# Supplementary Note: Sequence Changes in a Nanobody Against a Bacterial FDX-ACB Domain

A phenylalanine in a β-strand is the most distinctive feature of the site studied here. It belongs to the FDX-ACB domain of the phenylalanine–tRNA ligase beta subunit from Syntrophus aciditrophicus, part of the enzyme that loads phenylalanine onto its tRNA. The binder is a nanobody, a single antibody domain that reaches its target mainly through three loops, CDR1 to CDR3. Every structure and every effect on binding described below is computed, and none has been tested by experiment.

Target sequence: SRYPESSRDVAFVIDQDVEADGMLNIALNAREELLENVCIFDVYAGAGVPEGKKSLGLRFTYRSYSATLTDDEVSRVHSKIVQRIIDQTGARVR

Starting nanobody sequence: QVQLQESGGGLVQAGGSLRLSCAASGSISDTNSMGWYRQAPGKQRELVAAINIDGQTVYANSVKGRFTISRDNAANTVYLQMNSLKPEDTAVYYCNVNILLDEDKTEEYWGQGTQVTVSS

Predicted structure:
């Protein structure tokens, strides 16, 4: 049967003017083979989010079509992608 | 389980309009995010627009001012009104729904996709 996918959900607090599609593209442009998909699971601006900022919840889906995924492999790739987003947008992880 | 039913795609001339619909049925929570993504041949799937249950929206930069996402919470349906269509908008459009199952756990669902073709 197929190798199961693995996902990670991260909420990012970003300035209101940061483009959502730009954030998703930063992840995709890392060209990580294991990253199958990234989507928005939540959009929020309200209590608990500083004025002038918004929160975007992103789901990162990882899959291998040739080998079993290990948690260590996924975590390593995921950390690189999250850091790439932080570095390029100034995002903070909630 | 959630099931998604997409409709509204087709062939349209540049400058024209289309309205996409995606109805979600099954177990739906009040905190769901719904959205539209698209994929053109040879390109990665990209965000078009997303909307939360309170009506807060985000748009891809390339569609701002031309596309409008909306939702009918009673019908669990998300819409994409696409105006001033350009050939560059040609793609398969996918509906995405994210459902809160528990405190911090969500589950995502995708439609089968609907083709939008914009001729010059």
């Amino acid at each position: 049967s197929r190798y199961p996918e693995s996902s990670r959900d991260v909420a990012f607090v970003i300035d209101q003017d940061v483009e959502a599609d730009g954030m998703l593209n930063i992840a995709l442009n890392a060209r990580e083979e294991l990253l199958e998909n990234v989507c928005i699971f939540d959009v929020y601006a309200g209590a608990g989010v500083p004025e002038g900022k918004k929160s975007l919840g992103l789901r990162f889906t990882y899959r291998s079509y040739s080998a079993t995924l290990t948690d260590d492999e996924v975590s390593r790739v995921h950390s690189k992608i999250v850091q790439r987003i932080i570095d390029q947008t100034g995002a903070r992880v909630r | 389980q959630v099931q998604l039913q997409e409709s509204g795609g087709g062939l349209v001339q540049a400058g024209g309009s289309l309205r996409l619909s995606c109805a979600a049925s099954g177990s739906i929570s009040d905190t769901n995010s719904m959205g539209w993504y698209r994929q053109a041949p040879g390109k990665q799937r990209e965000l078009v627009a997303a909307i939360n249950i309170d009506g807060q929206t985000v748009y891809a930069n390339s569609v701002k001012g031309r596309f409008t996402i909306s939702r009918d919470n009673a019908a669990n349906t998300v819409y994409l009104q696409m105006n001033s269509l350009k050939p560059e908008d040609t793609a398969v459009y996918y509906c995405n729904v994210n459902i809160l199952l528990d405190e911090d756990k969500t589950e995502e669902y995708w439609g089968q996709g609907t083709q939008v073709t914009v001729s010059s």

Residues are numbered sequentially along each chain, not by an antibody scheme. The phenylalanine is the target's Phe41, in a strand running from Cys39 through Ile40, Asp42 and Val43 to Tyr44, with Ala45 in the loop beyond. Arg59 lies on another strand, and Ala20, Asp21, Leu24 and Leu28 are helical.

In the starting model, the binder's CDR1 residue Ser33 and CDR3 residues Asn98 and Thr106 meet Phe41. CDR2 follows the strand: Ala50 rests on Ile40, Asn52 on Val43, and Gln56 reaches Ala45. Framework residues Tyr37 and Leu47 cover Cys39, Ile40 and the helix, while Glu108 of CDR3 lies against Arg59. Each round below alters the parent sequence, meaning the best design so far.

## Round 1: N52K

Asn52 sits in CDR2, where its side chain hydrogen-bonds to the backbone of the target's Val43 and also rests against that residue. This round replaces it with lysine. The change is predicted to bind far worse, so the parent sequence stands. The model no longer places residue 52 with any confidence. Lysine is longer than asparagine and carries a charge, which may suit this spot poorly.

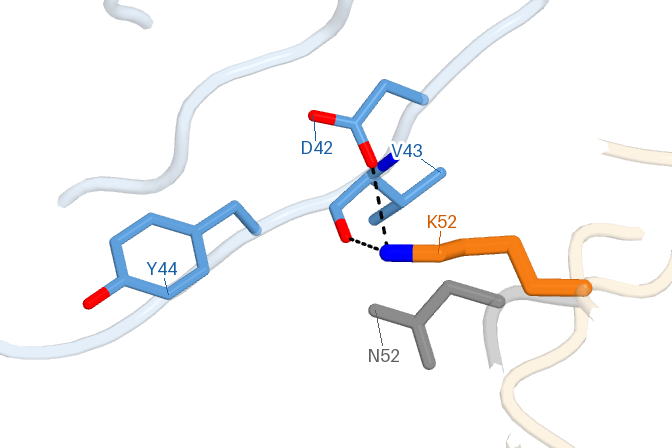
Close-up of N52K with target residues Asp42, Val43 and Tyr44; the old side chain is gray, the new one orange and the target's residues blue. Dashes in these pictures mark polar contacts in a single prediction; the text counts only contacts that most of the models share.

## Round 2: Q56Y

Gln56, also in CDR2, uses its side chain to hydrogen-bond to the backbone of the target's Ala45. Here it becomes tyrosine. The variant ranks higher and becomes the new parent sequence. Tyr56 trades the hydrogen bond for contact with Val43, Tyr44 and Ala45, while the binder's Ser33 loses its contact with Phe41. The likely gain is the broad aromatic ring, which can cover more of the target than glutamine does.

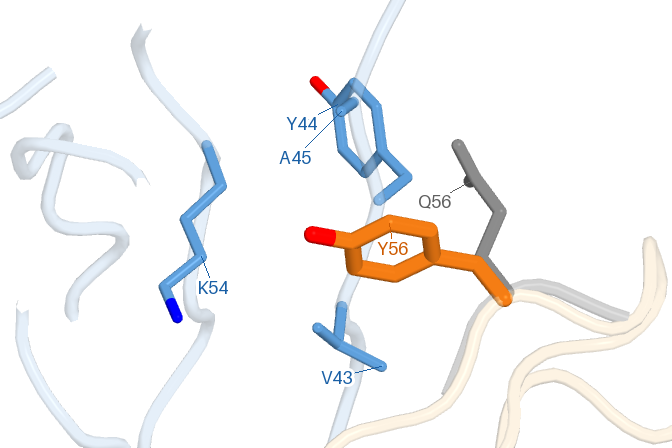
Close-up of Q56Y with target residues Val43, Tyr44, Ala45 and Lys54.

## Round 3: A50V + N52H

Two CDR2 residues change together. Ala50 lies against the target's Ile40, and Asn52 holds the backbone of Val43 as before; they become valine and histidine. The pair ranks far lower, and the parent sequence is kept. Neither new side chain has a reliable position in the model. Because the changes arrive together, this round alone cannot say which one does the damage.

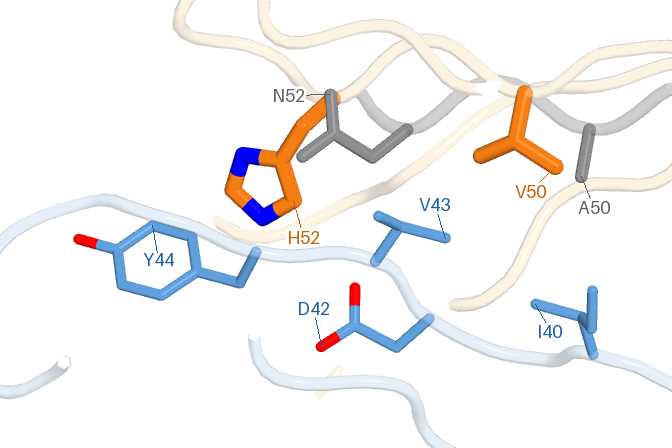
Close-up of A50V and N52H with target residues Ile40, Asp42, Val43 and Tyr44.

## Round 4: Y56F

The binder's Tyr56 now lies along the target's Val43, Tyr44 and Ala45. Phenylalanine keeps the ring and removes only the hydroxyl group. This version is predicted to bind worse, and the parent sequence does not change. Phe56 meets the same three target residues, so the contacts do not explain the drop. The missing hydroxyl is the only chemical difference, but the model shows no hydrogen bond from it.

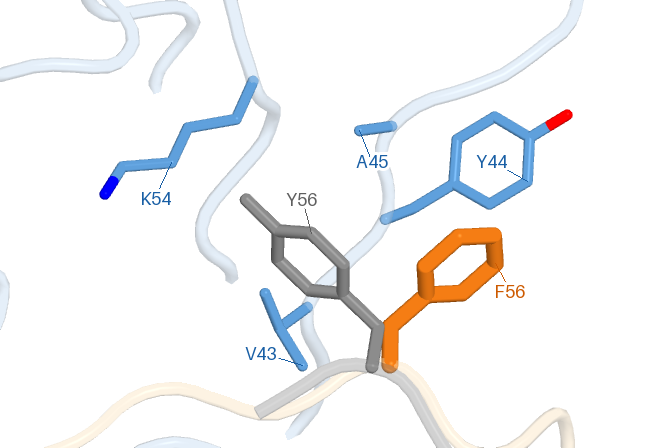
Close-up of Y56F with target residues Val43, Tyr44, Ala45 and Lys54.

## Round 5: Y56D

At the same CDR2 position, aspartate replaces the tyrosine that covers Val43, Tyr44 and Ala45. The predicted binding is far worse, leaving the parent sequence in place. Asp56 makes only marginal contact with the target's Val43 and Ala45, and none with Tyr44. A short, charged side chain probably cannot replace the surface that the ring covers.

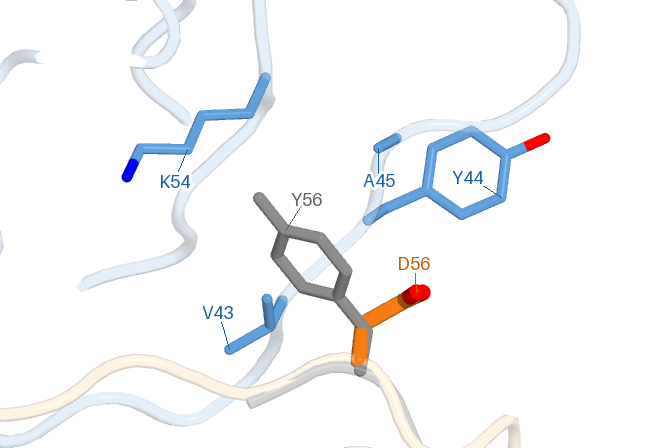
Close-up of Y56D with target residues Val43, Tyr44, Ala45 and Lys54.

## Round 6: Y56D + E108Q

Y56D returns, now joined by a change in CDR3. Glu108 rests on the target's Arg59 and forms a salt bridge with it; glutamine is similar in size but has no charge. Together the two changes rank far lower than the parent sequence, which is retained. Neither residue is confidently placed. Since Y56D alone is already predicted to be very damaging, the result reveals little about E108Q.

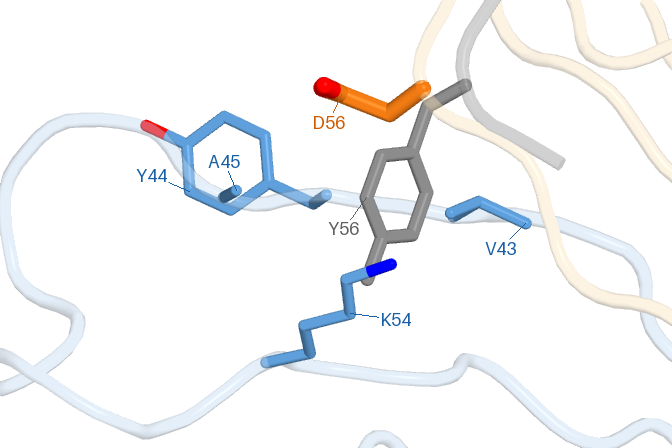
Close-up of Y56D, from the round that also carries E108Q, with target residues Val43, Tyr44, Ala45 and Lys54.

## Round 7: S33G

In the parent model, the side chain of Ser33 in CDR1 hydrogen-bonds to the backbone of the target's Ile40 and Phe41. Glycine removes that side chain altogether. The variant ranks level with the parent sequence and is not carried forward. Gly33 pairs with Phe41 backbone to backbone, and the binder's Asn98 gains a hydrogen bond to Arg59, while Val58 loses contact with Val43. These shifts may offset the loss of the serine side chain.

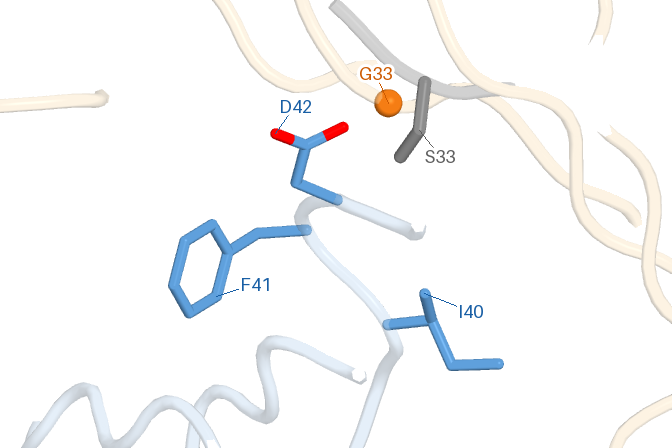
Close-up of S33G with target residues Ile40, Phe41 and Asp42.

## Round 8: N98D

Asn98 is a CDR3 residue whose side chain hydrogen-bonds to the backbone of the target's Ile40 and lies against Phe41. Aspartate has nearly the same size but swaps the neutral amide for a negative charge. The outcome is a far worse predicted ranking, and the parent sequence remains. The model has no dependable placement for Asp98. With size almost unchanged, the lost amide or the added charge is the likely cause.

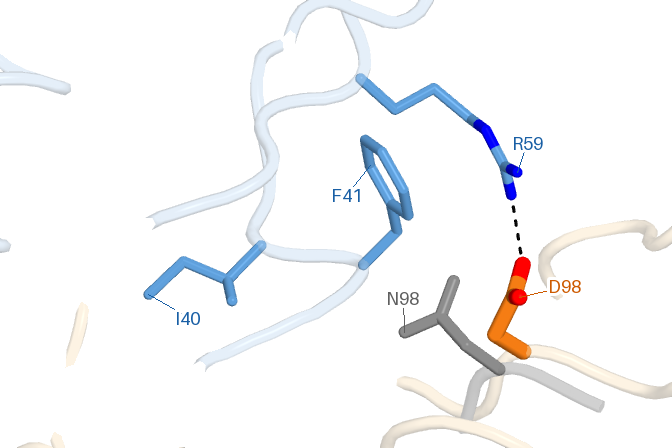
Close-up of N98D with target residues Ile40, Phe41 and Arg59.

## Round 9: N32H + E108H

Asn32 in CDR1 hydrogen-bonds through its side chain to the backbone of the target's Phe41 and touches Asp42. Glu108 keeps its salt bridge with Arg59. Both become histidine. Predicted binding is essentially unchanged, and the parent sequence is kept. His32 retains only the Asp42 contact, whereas His108 rests on Arg59 and hydrogen-bonds to it. The binder's Ser33 also regains Phe41, and Asn98 gains a hydrogen bond to Arg59. Histidine's polar ring may partly stand in for the salt bridge, though the two changes cannot be judged separately.

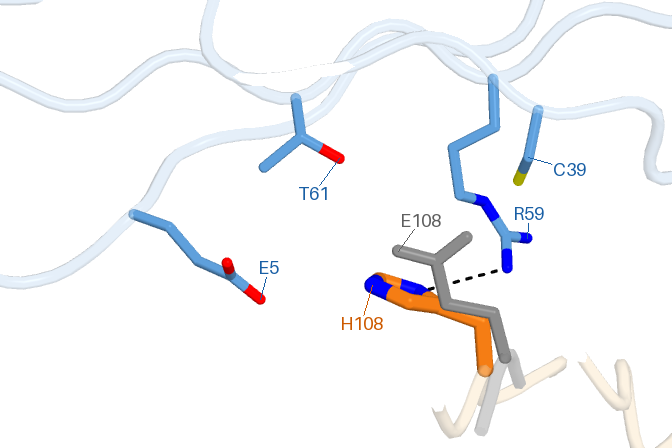
Close-up of E108H, from the round that also carries N32H, with target residues Glu5, Cys39, Arg59 and Thr61.

## Round 10: S33N + Y56H

This round pairs CDR1 with CDR2. Ser33, bonded to the backbone of Ile40 and Phe41, becomes asparagine; Tyr56, spread over Val43, Tyr44 and Ala45, becomes histidine. The double variant ranks about equal to the parent sequence, which is not replaced. Asn33 keeps the hydrogen bond to the Ile40 backbone and lies against Phe41 and Asp42. His56 has only slight contact with Val43 and Ala45. The larger side chain at 33 may compensate for the weaker one at 56, but neither is tested alone.

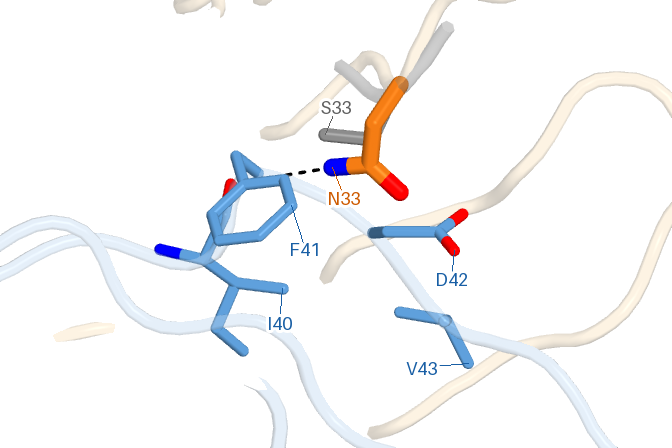
Close-up of S33N, from the round that also carries Y56H, with target residues Ile40, Phe41, Asp42 and Val43.

## Round 11: Y59N + N96I

Tyr59 in CDR2 sits at the margin, grazing the target's Asp21, and Asn96 in CDR3 is only lightly in contact with Cys39 and Ile40. They change to asparagine and isoleucine. There is no real difference in predicted ranking, so the parent sequence continues. Asn59 still just grazes Asp21, while Ile96 settles against Cys39. Elsewhere, the binder's Leu47 gains Leu24 and Glu108 loses its packing against Arg59. Changes to two peripheral residues may simply have little to alter.

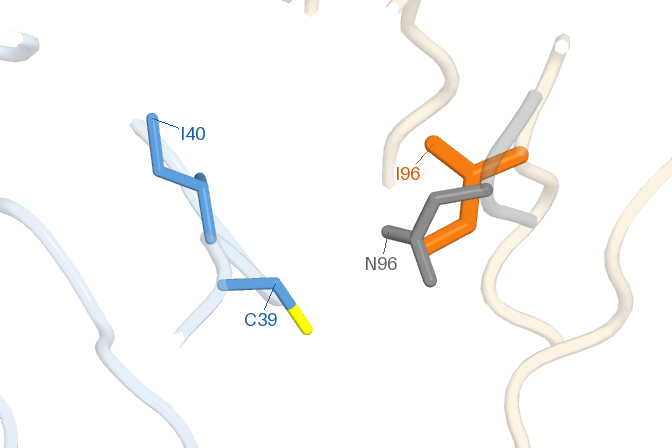
Close-up of N96I, from the round that also carries Y59N, with target residues Cys39 and Ile40.

## Round 12: N52M

Asn52 is varied again, with its side-chain hydrogen bond to the backbone of the target's Val43 still in place. Methionine is longer and nonpolar. The variant is predicted to bind far worse, and the parent sequence holds. Met52 cannot be placed reliably. Its side chain is poorly suited to replace the amide's hydrogen bond, which fits the idea that a compact polar group matters here.

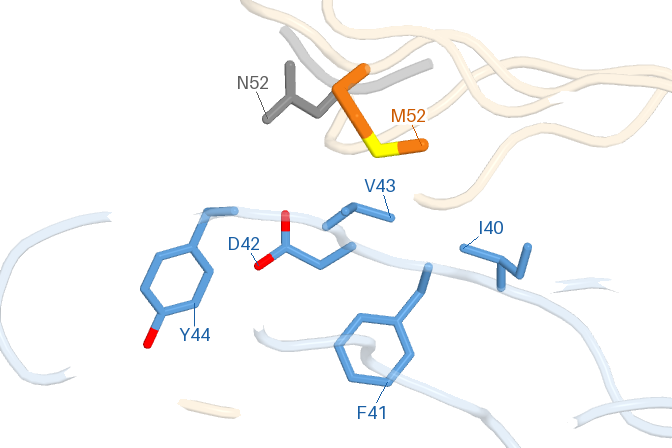
Close-up of N52M with target residues Ile40, Asp42, Val43 and Tyr44, together with Phe41.

## Round 13: Y56P + N96S

Proline takes the place of Tyr56, which covers Val43, Tyr44 and Ala45, and serine replaces the lightly engaged Asn96. The pair ranks far lower; the parent sequence survives. Pro56 reaches only the target's Val43, and Ser96 has no lasting contact. Asn98 gains a hydrogen bond to Arg59, evidently without rescuing the design. Loss of the aromatic ring is a plausible contributor, though the round does not isolate it from N96S.

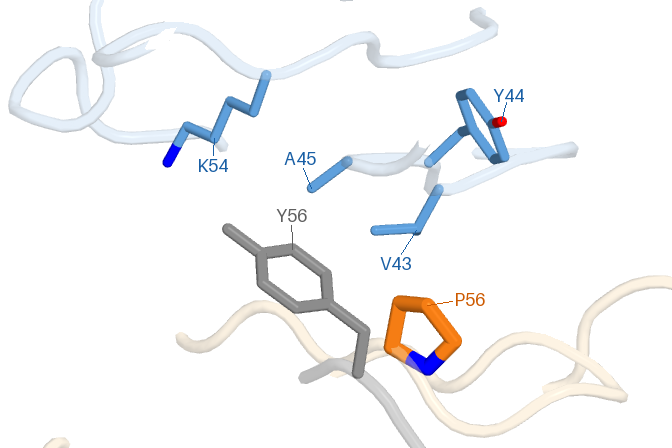
Close-up of Y56P, from the round that also carries N96S, with target residues Val43, Tyr44, Ala45 and Lys54.

## Round 14: S33A + A50V

Ser33 hydrogen-bonds to the backbone of Ile40 and Phe41, and Ala50 lies against Ile40. They become alanine and valine. The combination is predicted to bind better and is carried forward as the new parent sequence. Ala33 rests on the target's Phe41 and pairs with it backbone to backbone; Val50 stays on Ile40, and Asn98 gains a hydrogen bond to Arg59. Added nonpolar character beside Ile40 and Phe41 may help, but credit belongs to the pair. The result also shows that A50V need not be harmful, which casts more suspicion on N52H in round 3.

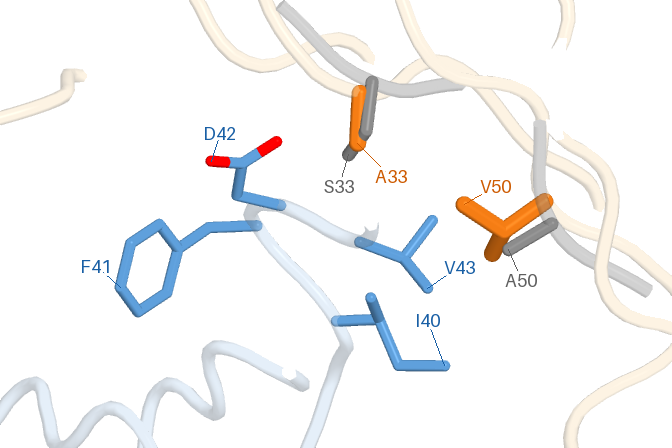
Close-up of S33A and A50V with target residues Ile40, Phe41, Asp42 and Val43.

## Round 15: N32W + A33W

Two neighboring CDR1 residues become tryptophan. Asn32 now touches the target's Asp42, and Ala33 lies on Phe41 while sharing a backbone pairing with it. The double change ranks lower, so the parent sequence is retained. Trp32 hydrogen-bonds to Asp42, and Trp33 contacts Phe41, Asp42 and Val43, with hydrogen bonds to Asp42 and the Phe41 backbone. The binder's Gln44 gains Leu28 and Val58 gains Ile40. Yet Leu47 loses Ala20, Val50 loses Ile40, and Asn52 loses its hydrogen bond to Val43. The bulk of two tryptophans may disturb these established contacts.

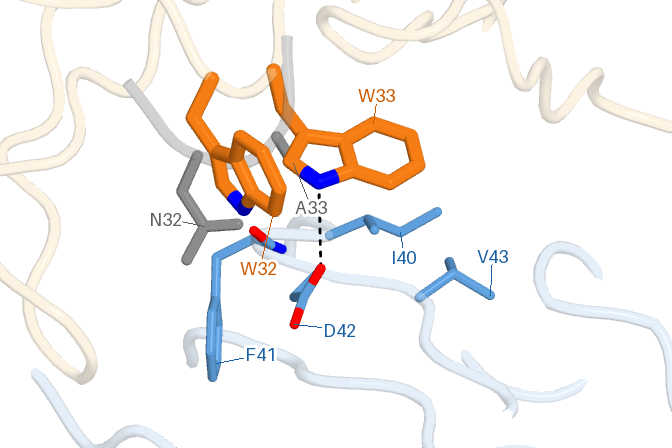
Close-up of N32W and A33W with target residues Ile40, Phe41, Asp42 and Val43.

## Round 16: E108I

Glu108 in CDR3 still holds the target's Arg59 through a salt bridge and direct packing. Isoleucine offers a nonpolar surface instead. The predicted ranking is about the same, and the parent sequence is not updated. Ile108 lies against Cys39 and Arg59, while Asn98 and Thr106 both lose hydrogen bonds to Arg59. Nonpolar contact, including with the uncharged part of the arginine side chain, may make up for the lost polar interactions.

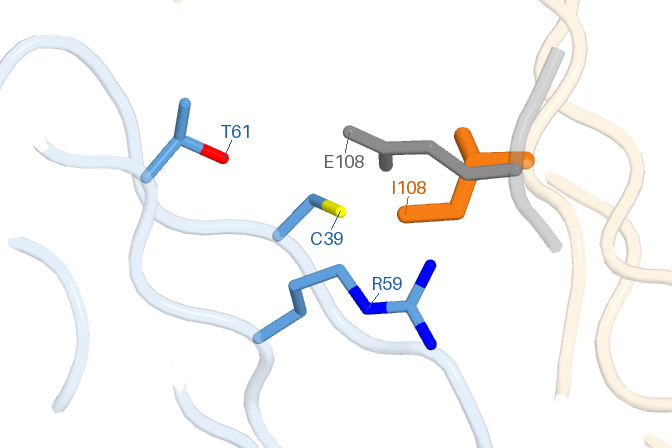
Close-up of E108I with target residues Cys39, Arg59 and Thr61.

## Round 17: D102E

Asp102 lies in CDR3 but has no steady contact with the target. Glutamate lengthens the side chain and preserves its negative charge. The change makes no appreciable difference to predicted binding, leaving the parent sequence as it is. Glu102 also finds no lasting partner on the target, in keeping with the neutral result.

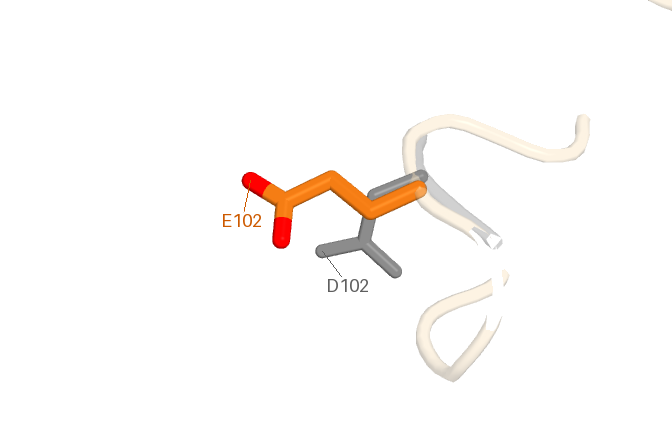
Close-up of D102E; no target residue is close enough to be drawn.

## Round 18: A33K

Ala33, resting on the target's Phe41 and paired with its backbone, becomes lysine. This variant ranks far lower, and the parent sequence remains in force. Lys33 still lies against Phe41 and hydrogen-bonds to the Ile40 backbone, and Leu47 gains Leu24. However, Asn32 loses Asp42 and Asn98 loses its hydrogen bond to Arg59. A long, charged side chain may be unwelcome at this nonpolar contact, although the listed contacts do not fully account for so large a drop.

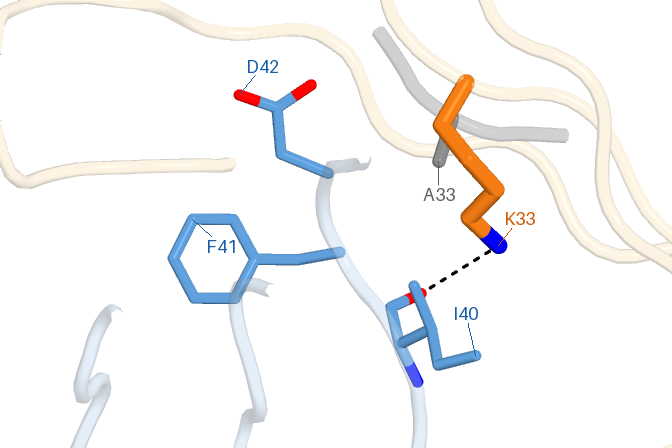
Close-up of A33K with target residues Ile40, Phe41 and Asp42.

## Round 19: T31D + E108I

E108I reappears, again replacing the salt bridge to the target's Arg59, this time alongside T31D in CDR1. Thr31 has no steady target contact. The pair is predicted to bind better and becomes the parent sequence. Asp31 gains no lasting contact either, and Ile108 rests on Arg59. Elsewhere in the binder, Leu47 gains Leu24, Val50 gains Val43 and Leu100 gains Asp42, while Asn32 loses Asp42, Ala33 loses Phe41 and Asn98 loses its hydrogen bond to Arg59. E108I alone is neutral in round 16, so the improvement appears only with T31D present. The contacts do not show why, and T31D is never tested alone.

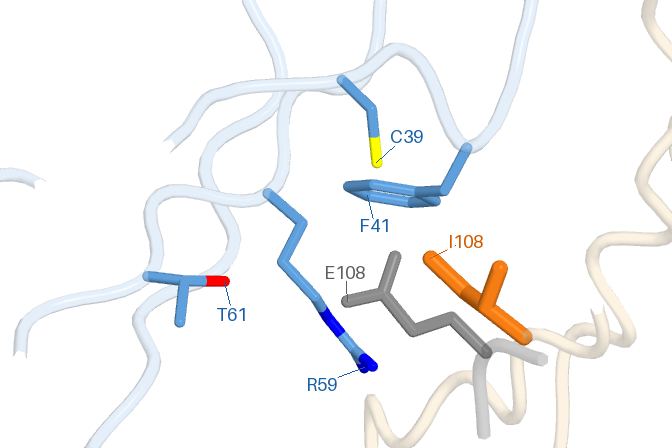
Close-up of E108I, from the round that also carries T31D, with target residues Cys39, Phe41, Arg59 and Thr61.

## The final design

The best design is the product of round 19. It carries T31D, S33A, A50V, Q56Y and E108I, and is predicted to bind far better than the starting nanobody.

Final nanobody sequence: QVQLQESGGGLVQAGGSLRLSCAASGSISDDNAMGWYRQAPGKQRELVAVINIDGYTVYANSVKGRFTISRDNAANTVYLQMNSLKPEDTAVYYCNVNILLDEDKTEIYWGQGTQVTVSS

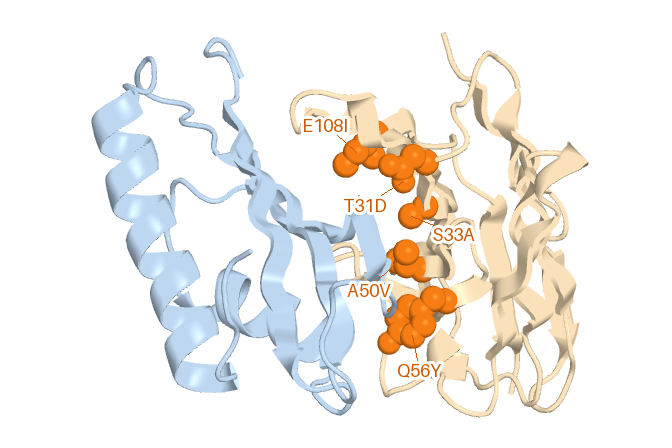
The whole final complex, with the target pale blue, the binder pale orange and the side chains that differ from the start shown as orange spheres.

## What this target wants from a binder

The predictions favor a CDR2 that follows the target's strand from Ile40 to Ala45. Position 52 is the strictest: asparagine bonds to the Val43 backbone, and lysine and methionine each rank far lower. Histidine also fails there, though only in company with A50V. A compact amide is the safest choice.

Position 56 favors tyrosine, which lies over Val43, Tyr44 and Ala45 and also reaches Lys54 in the final model. Glutamine and phenylalanine rank lower, and aspartate far lower. Proline fares badly alongside N96S, while histidine is neutral alongside S33N, so that position may have some leeway. At position 50, valine looks suitable against Ile40 and Val43, but its benefit is seen only together with S33A.

Near Phe41, position 33 favors a small side chain. Glycine is neutral and alanine belongs to an improved pair; lysine is strongly disfavored, and tryptophan ranks lower when position 32 also becomes tryptophan. Asparagine is tolerated in combination with Y56H. In CDR3, Asn98 is best kept, since aspartate, the sole alternative tried, ranks far lower.

Position 108 is more forgiving. A salt bridge to Arg59 is not essential, because isoleucine alone performs about as well as glutamate. Its place in the final design depends on a pairing with T31D whose advantage remains unexplained.

Framework residues Tyr37 and Leu47 provide steady contact with Cys39, Ile40 and the helix, but they are never varied, so their importance is inferred from the model alone. Overall, the predictions favor preserving the asparagines at 52 and 98, placing tyrosine at 56, and keeping charge and excess bulk away from position 33.